# A minibinder against an alphaproteobacterial restriction system protein

The starting design is a 70-residue helical minibinder. Its first helix lies along a helix of the target, a restriction system protein from Alphaproteobacteria, while its third helix meets a neighboring loop. All structures and binding effects described here come from computation, not from experiment.

Target sequence: MAIRDVQTLMLPVLREAAADEVRIGDVVERLTNNFHLTSEERSHLLPSGRQTTFANRVHWAKSYLGKAGIVELTRRAHFRITARGREVLAQPPDRIDIKYLTRFPEF

Starting binder sequence: MSEEREIEIRKEILKGALRSFLDGKIEEEGSEEKVKALREIEEIGLRYISENYVTEENADELFKNFLKLL

Modelled complex:
């Protein structure tokens, strides 16, 4: 299986923010569960020991979505879908990747 | 796309990822002293990224290295 890279996580992250404001830590937790990660994948840390590899990729995915104007910060550690993000979800691609994001002027 | 634009987008995405992680840590932290330290690290990291050359390859390494300061 393609491992939880940033480009496979963008659409799932967007879906988490679609209904209401969400906290990034909750998104990381829910996606960790939804992707049925193995014990090893769940516990795999970056060299610093401060962040799991999967959590790191979720933060990057959120950052890509933010740059493209698809989500927006509401308050510290919280974000939500924008009107542009809702348009994306109305006709979603199979996945949101960097090439897809180039359609937006900010990207 | 111009090289300058690619670099600027890369900087913004790296800053966004770093802020996303650090803001989450700040929100969970109850100690005012630790919150202040985390905010200082965030400001330093975001300023460094803005002022320095960021390649596609070093962006991941920069993020990882900032985490080692925590």
């Amino acid at each position: 299986m393609a491992i939880r890279d940033v480009q496979t996580l963008m659409l799932p992250v967007l879906r988490e923010a679609a209904a209401d404001e969400v906290r990034i830590g909750d998104v990381v937790e829910r996606l960790t569960n939804n992707f049925h990660l193995t014990s090893e994948e769940r516990s795999h840390l970056l060299p610093s020991g401060r962040q799991t590899t999967f959590a790191n990729r979720v933060h990057w995915a959120k950052s890509y979505l933010g740059k493209a104007g698809i989500v927006e910060l509401t308050r510290r550690a919280h974000f939500r879908i924008t009107a542009r993000g809702r348009e994306v979800l109305a006709q979603p691609p199979d996945r949101i990747d960097i090439k897809y994001l180039t359609r937006f002027p900010e990207f | 796309m111009s090289e300058e634009r690619e670099i600027e987008i890369r900087k913004e995405i790296l800053k966004g990822a770093l802020r996303s992680f650090l803001d989450g840590k700040i929100e969970e932290e109850g100690s005012e002293e630790k919150v202040k330290a985390l905010r200082e690290i965030e400001e330093i990291g975001l300023r460094y990224i803005s002022e320095n050359y960021v390649t596609e390859e070093n962006a991941d390494e920069l993020f990882k290295n900032f985490l080692k300061l925590l």

In helix 1, the binder's Ile13, Leu14 and Ala17 gather on target Trp60, and its acidic residues reach target Arg23, Lys67 and Arg76. Helix 3 and the tail touch target Leu46, Arg50, Gln51 and Trp60. Substitutions are always in the binder. Each mutant is built from and compared with the current lead, initially the starting design.

## The target's Trp60 face and flanking loops

Problem: What comes of glutamine in place of Arg5 and lysine in place of Ala17? Arg5 hydrogen-bonds to the target backbone from Pro105 to Phe107, while Ala17 rests on target Trp60 and bonds through its backbone to target Ser63.

Solution: The calculation strongly disfavors this mutant. Gln5 holds no lasting contact. Lys17 reaches target Asn56 and His59, but binder Phe21 leaves His59. Lost backbone bonds, crowding at position 17, or both may be responsible.

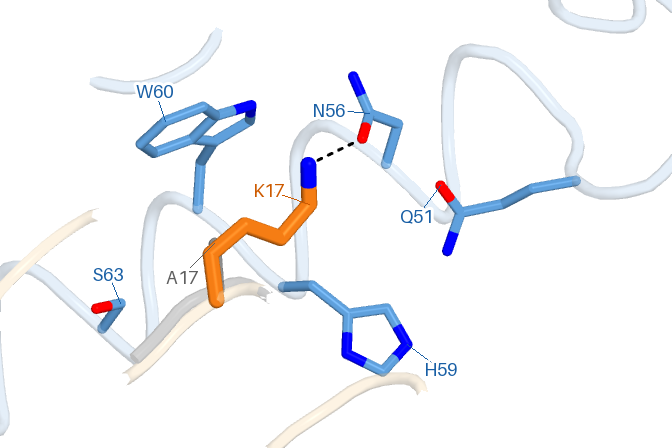
Lysine in place of Ala17 near target Asn56, His59 and Trp60, with the old side chain gray, the new one orange and target residues blue. Here and below, any dashes link polar atoms that lie close in one sampled model; the text follows the consensus of the predictions, so the two can differ.

Problem: How does the binder fare with leucine in place of Ile9 and histidine in place of Leu67? Ile9 lies against target Lys67 and Phe107, and Leu67 against target Gln51.

Solution: Predicted binding is essentially unchanged, so the current lead stays. Leu9 keeps the same partners, as suits a similar hydrophobic residue. His67 adds target Leu46 and Ser48, perhaps offsetting small losses along helix 1.

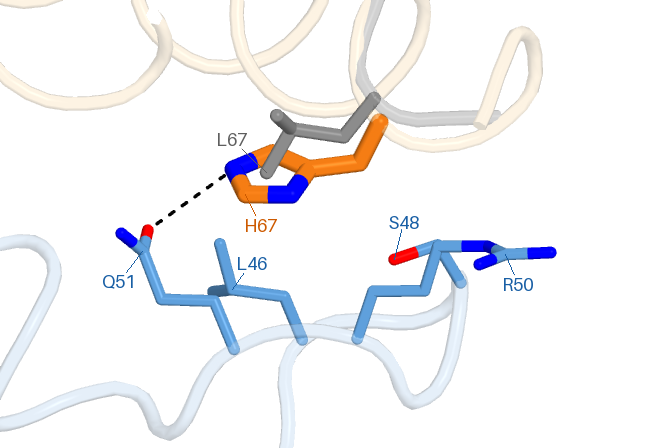
Histidine in place of Leu67, with target Leu46, Ser48, Arg50 and Gln51.

Problem: What about aspartate in place of both Gly24 and Glu28? Gly24 only grazes target Ile24 and Ala77, and Glu28 forms a salt bridge with target Arg23.

Solution: The pair is expected to enhance affinity and is carried forward. Asp28 keeps the bridge, while Asp24 adds its own to Arg23, touches target Ile24 and hydrogen-bonds to the backbone of target Gly25. Binder Glu27 switches from Arg23 to target Arg76. Filling the space beside an arginine with an acid plausibly helps, though neither substitution is tested alone.

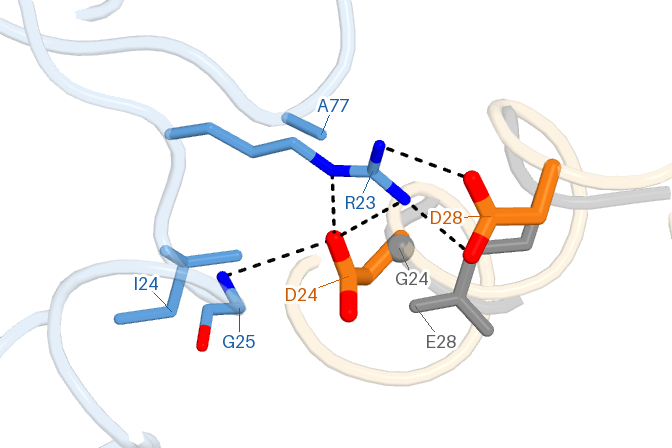
Aspartates in place of Gly24 and Glu28, with target Arg23, Ile24, Gly25 and Ala77.

Problem: What follows from lysine in place of Arg5, phenylalanine in place of Ala17 and asparagine in place of Lys68? The old residues meet the target's Pro105–Glu106 backbone, Trp60 and Ser48, respectively.

Solution: This mutant underperforms in silico. Lys5 and Asn68 make only glancing contact. Phe17 spreads onto target Asn56 and His59, and binder Phe21 again loses His59. Lysine's charge alone apparently cannot reproduce arginine's backbone bonds, and the ring may crowd its neighbors.

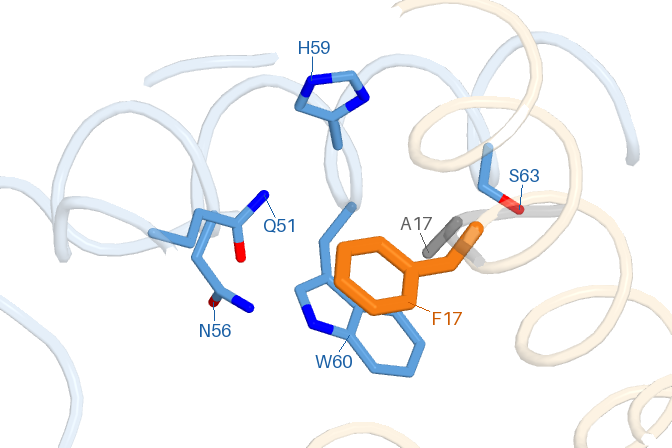
Phenylalanine in place of Ala17, with target Asn56, His59, Trp60 and Ser63.

## The target's Ser48 loop and the region around Tyr64

Problem: What is the effect of aspartate in place of Glu12 and glutamate in place of Lys64? Glu12 pairs with target Lys67, and Lys64 leans on target Leu46 and Pro47.

Solution: The result is a better predicted binder and becomes the current lead. Asp12 preserves the salt bridge. Glu64 hydrogen-bonds to target Gln51 and to both the side chain and backbone of target Ser48. This loop seems to suit a hydrogen-bond acceptor, although Asp12 may share the credit.

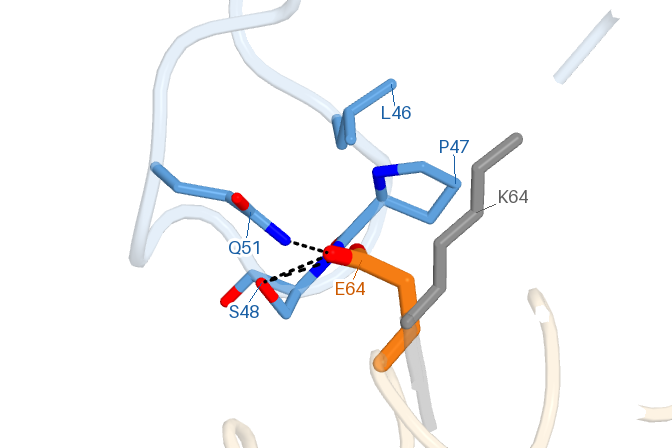
Glutamate in place of Lys64, with target Leu46, Pro47, Ser48 and Gln51.

Problem: How do threonine in place of Ile13 and tyrosine in place of Leu70 compare? Ile13 nestles among target Trp60, Tyr64, Lys67 and Phe107. Leu70 lies on target Arg50 and bonds to it through its backbone.

Solution: Together they are expected to hurt. Thr13 hydrogen-bonds to Trp60 but no longer packs against it or Phe107, and Tyr70 retains only the backbone bond. A new polar contact probably cannot repay the lost hydrophobic packing.

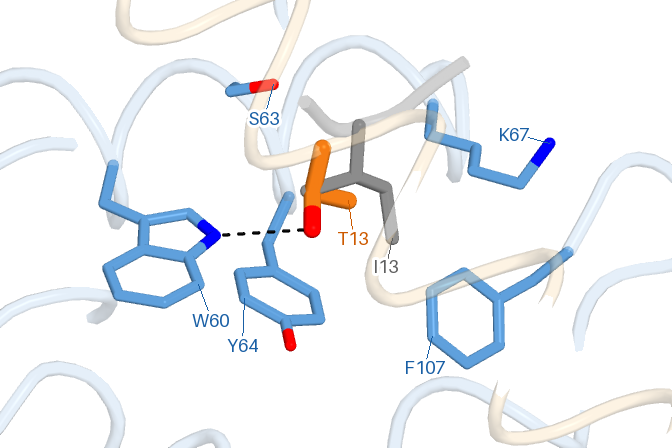
Threonine in place of Ile13, with target Trp60, Tyr64, Lys67 and Phe107.

Problem: What happens with glutamine in place of Phe63 and aspartate in place of Leu70? Phe63 rests on target Gln51, and Leu70 on target Arg50.

Solution: The mutant is a far poorer predicted binder. Its pose shifts, with Gln63 bonding to target Trp60 and the Asn56 backbone, and Asp70 moving to target Ala77. The two hydrophobic side chains may have helped hold helix 3 in position.

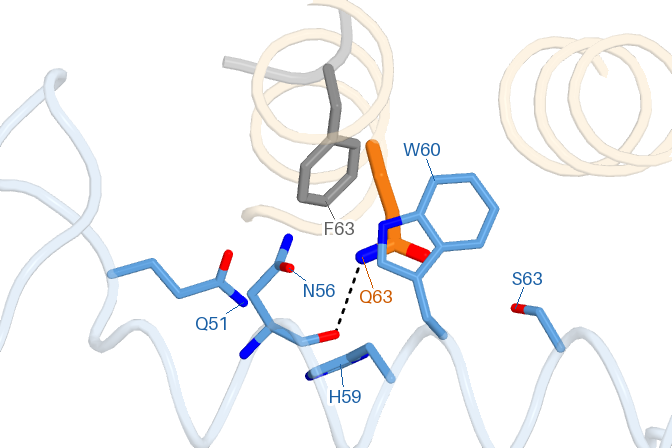
Glutamine in place of Phe63, with target Gln51, Asn56, His59 and Trp60.

Problem: What do asparagine in place of Ile13 and valine in place of Ile26 do? Ile13 occupies the target's aromatic patch, and Ile26 touches target Arg76.

Solution: They are expected to reduce affinity sharply. Val26 keeps its partner, whereas Asn13 bonds to target Ser63 and the Tyr64 backbone but loses target Lys67 and Phe107. As with threonine, polarity seems ill suited to this patch.

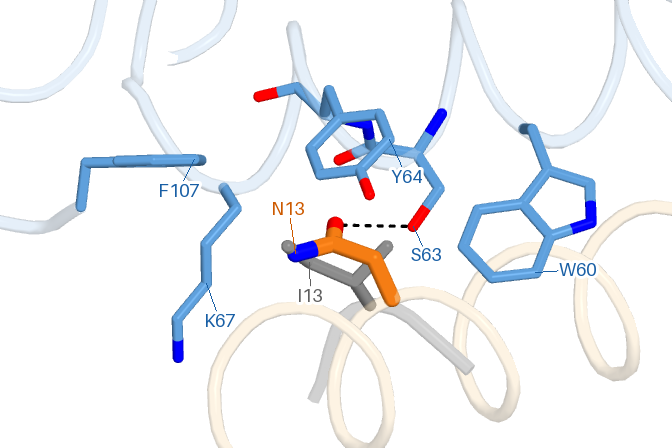
Asparagine in place of Ile13, with target Trp60, Ser63, Tyr64 and Phe107.

## Around target Arg76, Gln51 and His59

Problem: How does a mutant fare with glutamate in place of Arg39, alanine in place of Glu40 and tyrosine in place of Phe63? Arg39 sits near the like-charged target Arg76, Glu40 has no lasting target contact, and Phe63 lies on target Gln51.

Solution: The calculation favors it, and all three substitutions enter the current lead. Glu39 turns repulsion into a salt bridge. Tyr63 keeps an aromatic ring, packs against target Trp60 and hydrogen-bonds to Gln51, while binder Glu64 gives up its own bond there. Either change could help, and Ala40 stays off the interface.

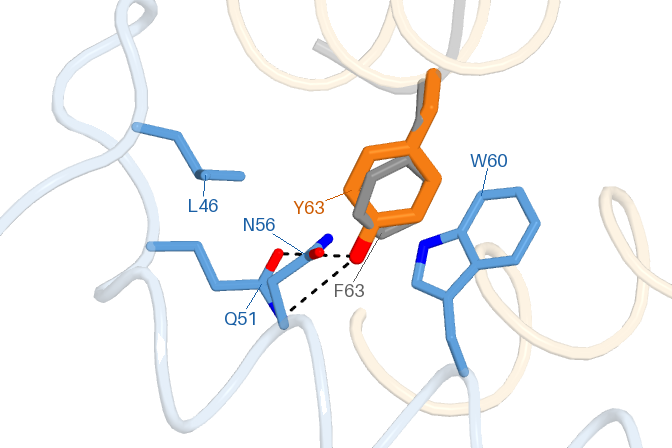
Tyrosine in place of Phe63, with target Leu46, Gln51, Asn56 and Trp60.

Problem: What of leucine in place of Arg5 and proline in place of Ala17? Arg5 bonds to the backbone of target Pro105 and Phe107, and Ala17 meets target Trp60 and Ser63.

Solution: This mutant badly underperforms in silico. Leu5 has no side-chain donor and loses contact. Pro17 touches target His59 and Trp60 but drops the Ser63 bond, and a mid-helix proline may also distort the binder.

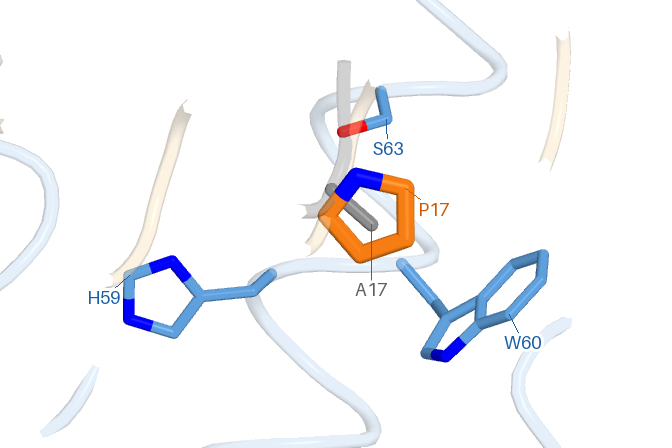
Proline in place of Ala17, with target His59, Trp60 and Ser63.

Problem: What results from proline in place of Arg5, glutamate in place of Tyr63 and lysine in place of Glu64? The old residues hydrogen-bond to the target's Pro105 and Phe107 backbone, Gln51 and Ser48, respectively.

Solution: The combination is expected to hurt greatly. Pro5 merely leans on target Ile98 and Phe107, Glu63 keeps only target Trp60, and Lys64 loses contact. Removing bonds at both ends of the interface is the likely cause.

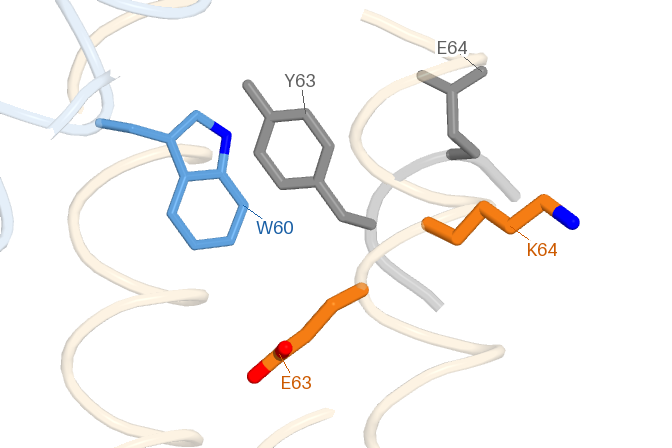
Glutamate in place of Tyr63 and lysine in place of Glu64 near target Trp60, with the old binder overlaid on the new pose.

Problem: What changes with threonine in place of Phe21 and aspartate in place of Glu27? Phe21 contacts target Gln51 and His59, and Glu27 touches target Arg23 and His78.

Solution: The calculation finds little difference, and neither substitution is kept. Thr21 trades packing for a hydrogen bond to Gln51. Asp27 bridges to Arg23 as binder Asp28 lets go, so gains and losses may cancel.

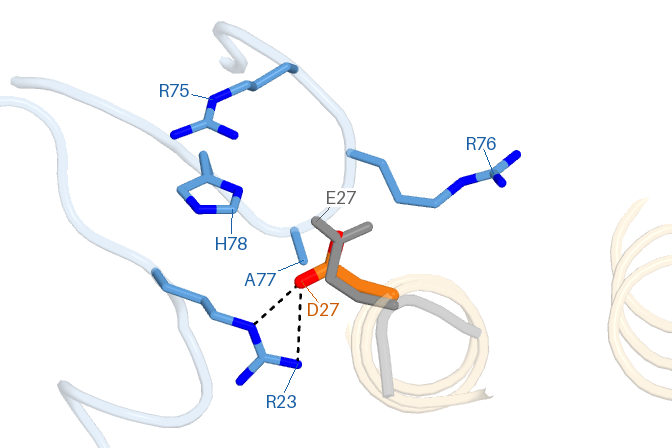
Aspartate in place of Glu27, with target Arg23, Arg76, Ala77 and His78.

## The binder's third helix, tail and first helix

Problem: How do arginine in place of Tyr63 and glutamate in place of Lys68 perform? Tyr63 engages target Gln51 and Trp60, and Lys68 touches target Ser48.

Solution: They are heavily disfavored by the calculation. Both new side chains only brush the target, and binder Leu67 loses Gln51. Together with the glutamine and glutamate mutants, this suggests that position 63 wants an aromatic ring.

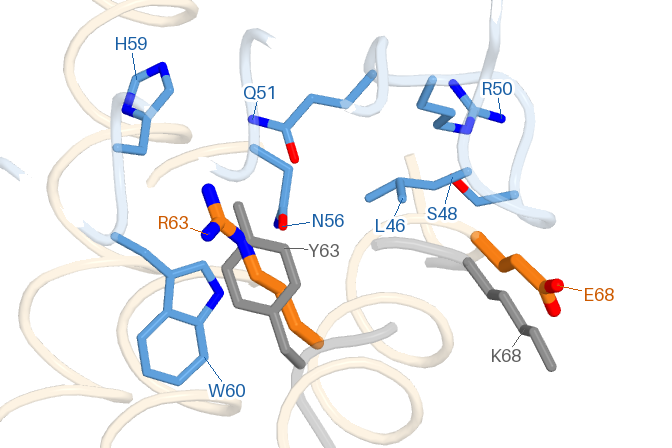
Arginine in place of Tyr63 and glutamate in place of Lys68, with target Ser48, Arg50, Gln51 and Trp60.

Problem: What about valine in place of Asp60 and glutamine in place of Leu70? Asp60 just skims target Trp60, and Leu70 lies against target Arg50.

Solution: Predicted affinity falls steeply. Neither new residue holds the target, and the pose shifts, breaking helix 1 contacts with target Gly25, His59 and Arg76. The small local losses do not fully explain so large an effect.

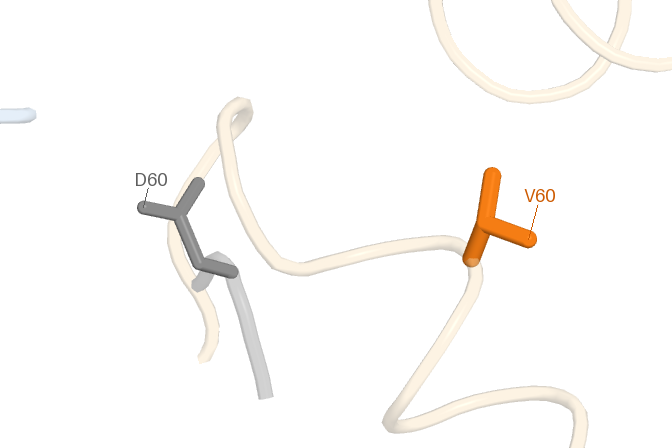
Valine in place of Asp60, with the old binder overlaid on the new pose and no target residue near enough to draw.

Problem: What comes of alanine in place of Glu39, tyrosine in place of Leu67 and methionine in place of Leu70? Glu39 pairs with target Arg76, both leucines touch target Arg50, and Leu67 also meets target Gln51.

Solution: A much poorer predicted binder emerges. Ala39 forfeits the salt bridge, and Met70 makes only a backbone bond to Arg50. Tyr67 hydrogen-bonds to Gln51, but binder Tyr63 stops packing there, so the rings may compete.

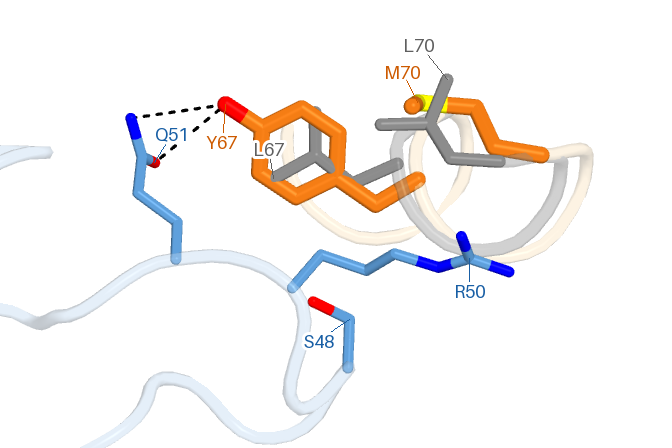
Tyrosine in place of Leu67 and methionine in place of Leu70, with target Ser48, Arg50 and Gln51.

Problem: What is the effect of glutamate in place of Asp12, isoleucine in place of Ala17 and phenylalanine in place of Lys68? The old residues contact target Lys67, Trp60 and Ser48, respectively.

Solution: These substitutions are expected to reduce affinity markedly. The pose shifts, Glu12 lacks the salt bridge, Ile17 loses contact and Phe68 moves to target Arg50. Glu12 formed that bridge in the starting design, so the bulk of Ile17 is a likelier cause.

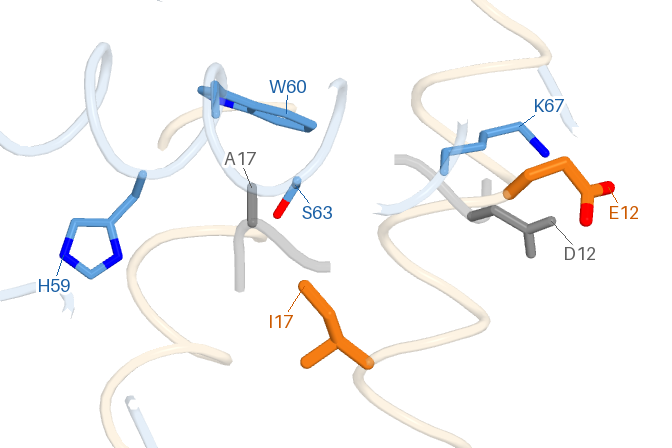
Glutamate in place of Asp12 and isoleucine in place of Ala17, with target His59, Trp60, Ser63 and Lys67.

Problem: What happens with leucine in place of Asp12, lysine in place of Gly16 and glutamate in place of Leu67? Asp12 bridges to target Lys67, Gly16 grazes target Ser63, and Leu67 lies on target Arg50 and Gln51.

Solution: The calculation strongly disfavors the mutant, which adopts a different pose. Leu12 cannot form the bridge, Lys16 finds no partner, and Glu67 meets Gln51 and target His59. A long side chain at position 16 may keep the helices from approaching closely.

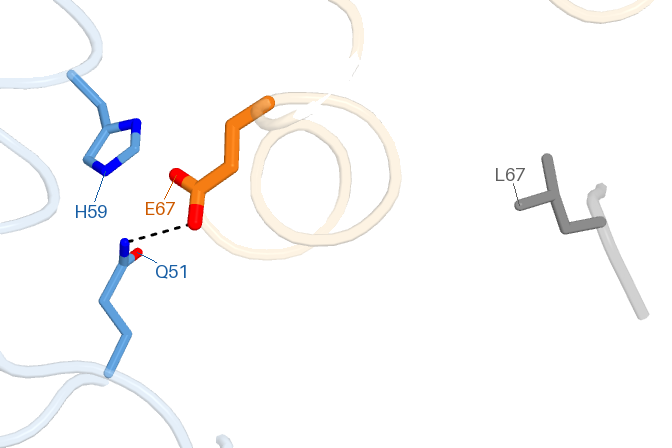
Glutamate in place of Leu67 near target Gln51 and His59, with the old binder overlaid on the new pose.

## The whole interface

The best design carries Asp12, Asp24, Asp28, Glu39, Ala40, Tyr63 and Glu64. It far outperforms the starting design in silico, and its interface is predicted with confidence.

Final binder sequence: MSEEREIEIRKDILKGALRSFLDDKIEDEGSEEKVKALEAIEEIGLRYISENYVTEENADELYENFLKLL

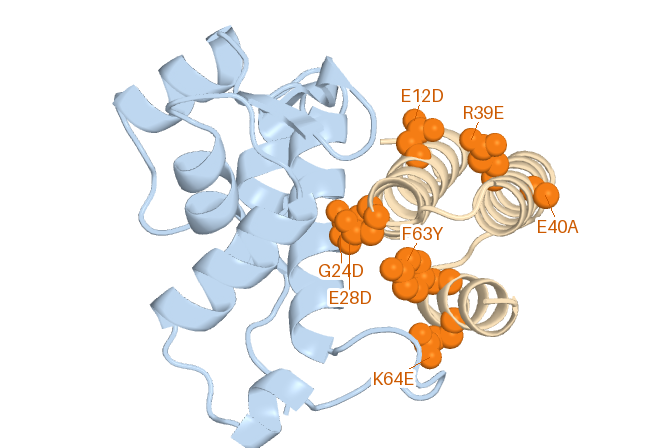
The final complex, with the target pale blue, the binder pale orange and side chains that differ from the start as orange spheres.

What does this target want? Because substitutions come in groups, each preference is an inference. The predictions favor a close-fitting core around target Trp60, with hydrophobic Ile13, small residues at binder positions 16 and 17, and an aromatic at 63, where tyrosine also bonds to target Gln51. Around that core they favor acids: Asp12 facing target Lys67, Asp24 and Asp28 facing target Arg23, Glu39 facing target Arg76, and Glu64 accepting hydrogen bonds from target Ser48. At the ends, they favor keeping Arg5 on the target backbone and Leu70 on target Arg50.

Binder positions 9, 21, 27 and 67 tolerate some change. The predictions argue against bulk or proline at 17, polar residues at 13, nonaromatic polar residues at 63, and positive charge beside the target's arginines.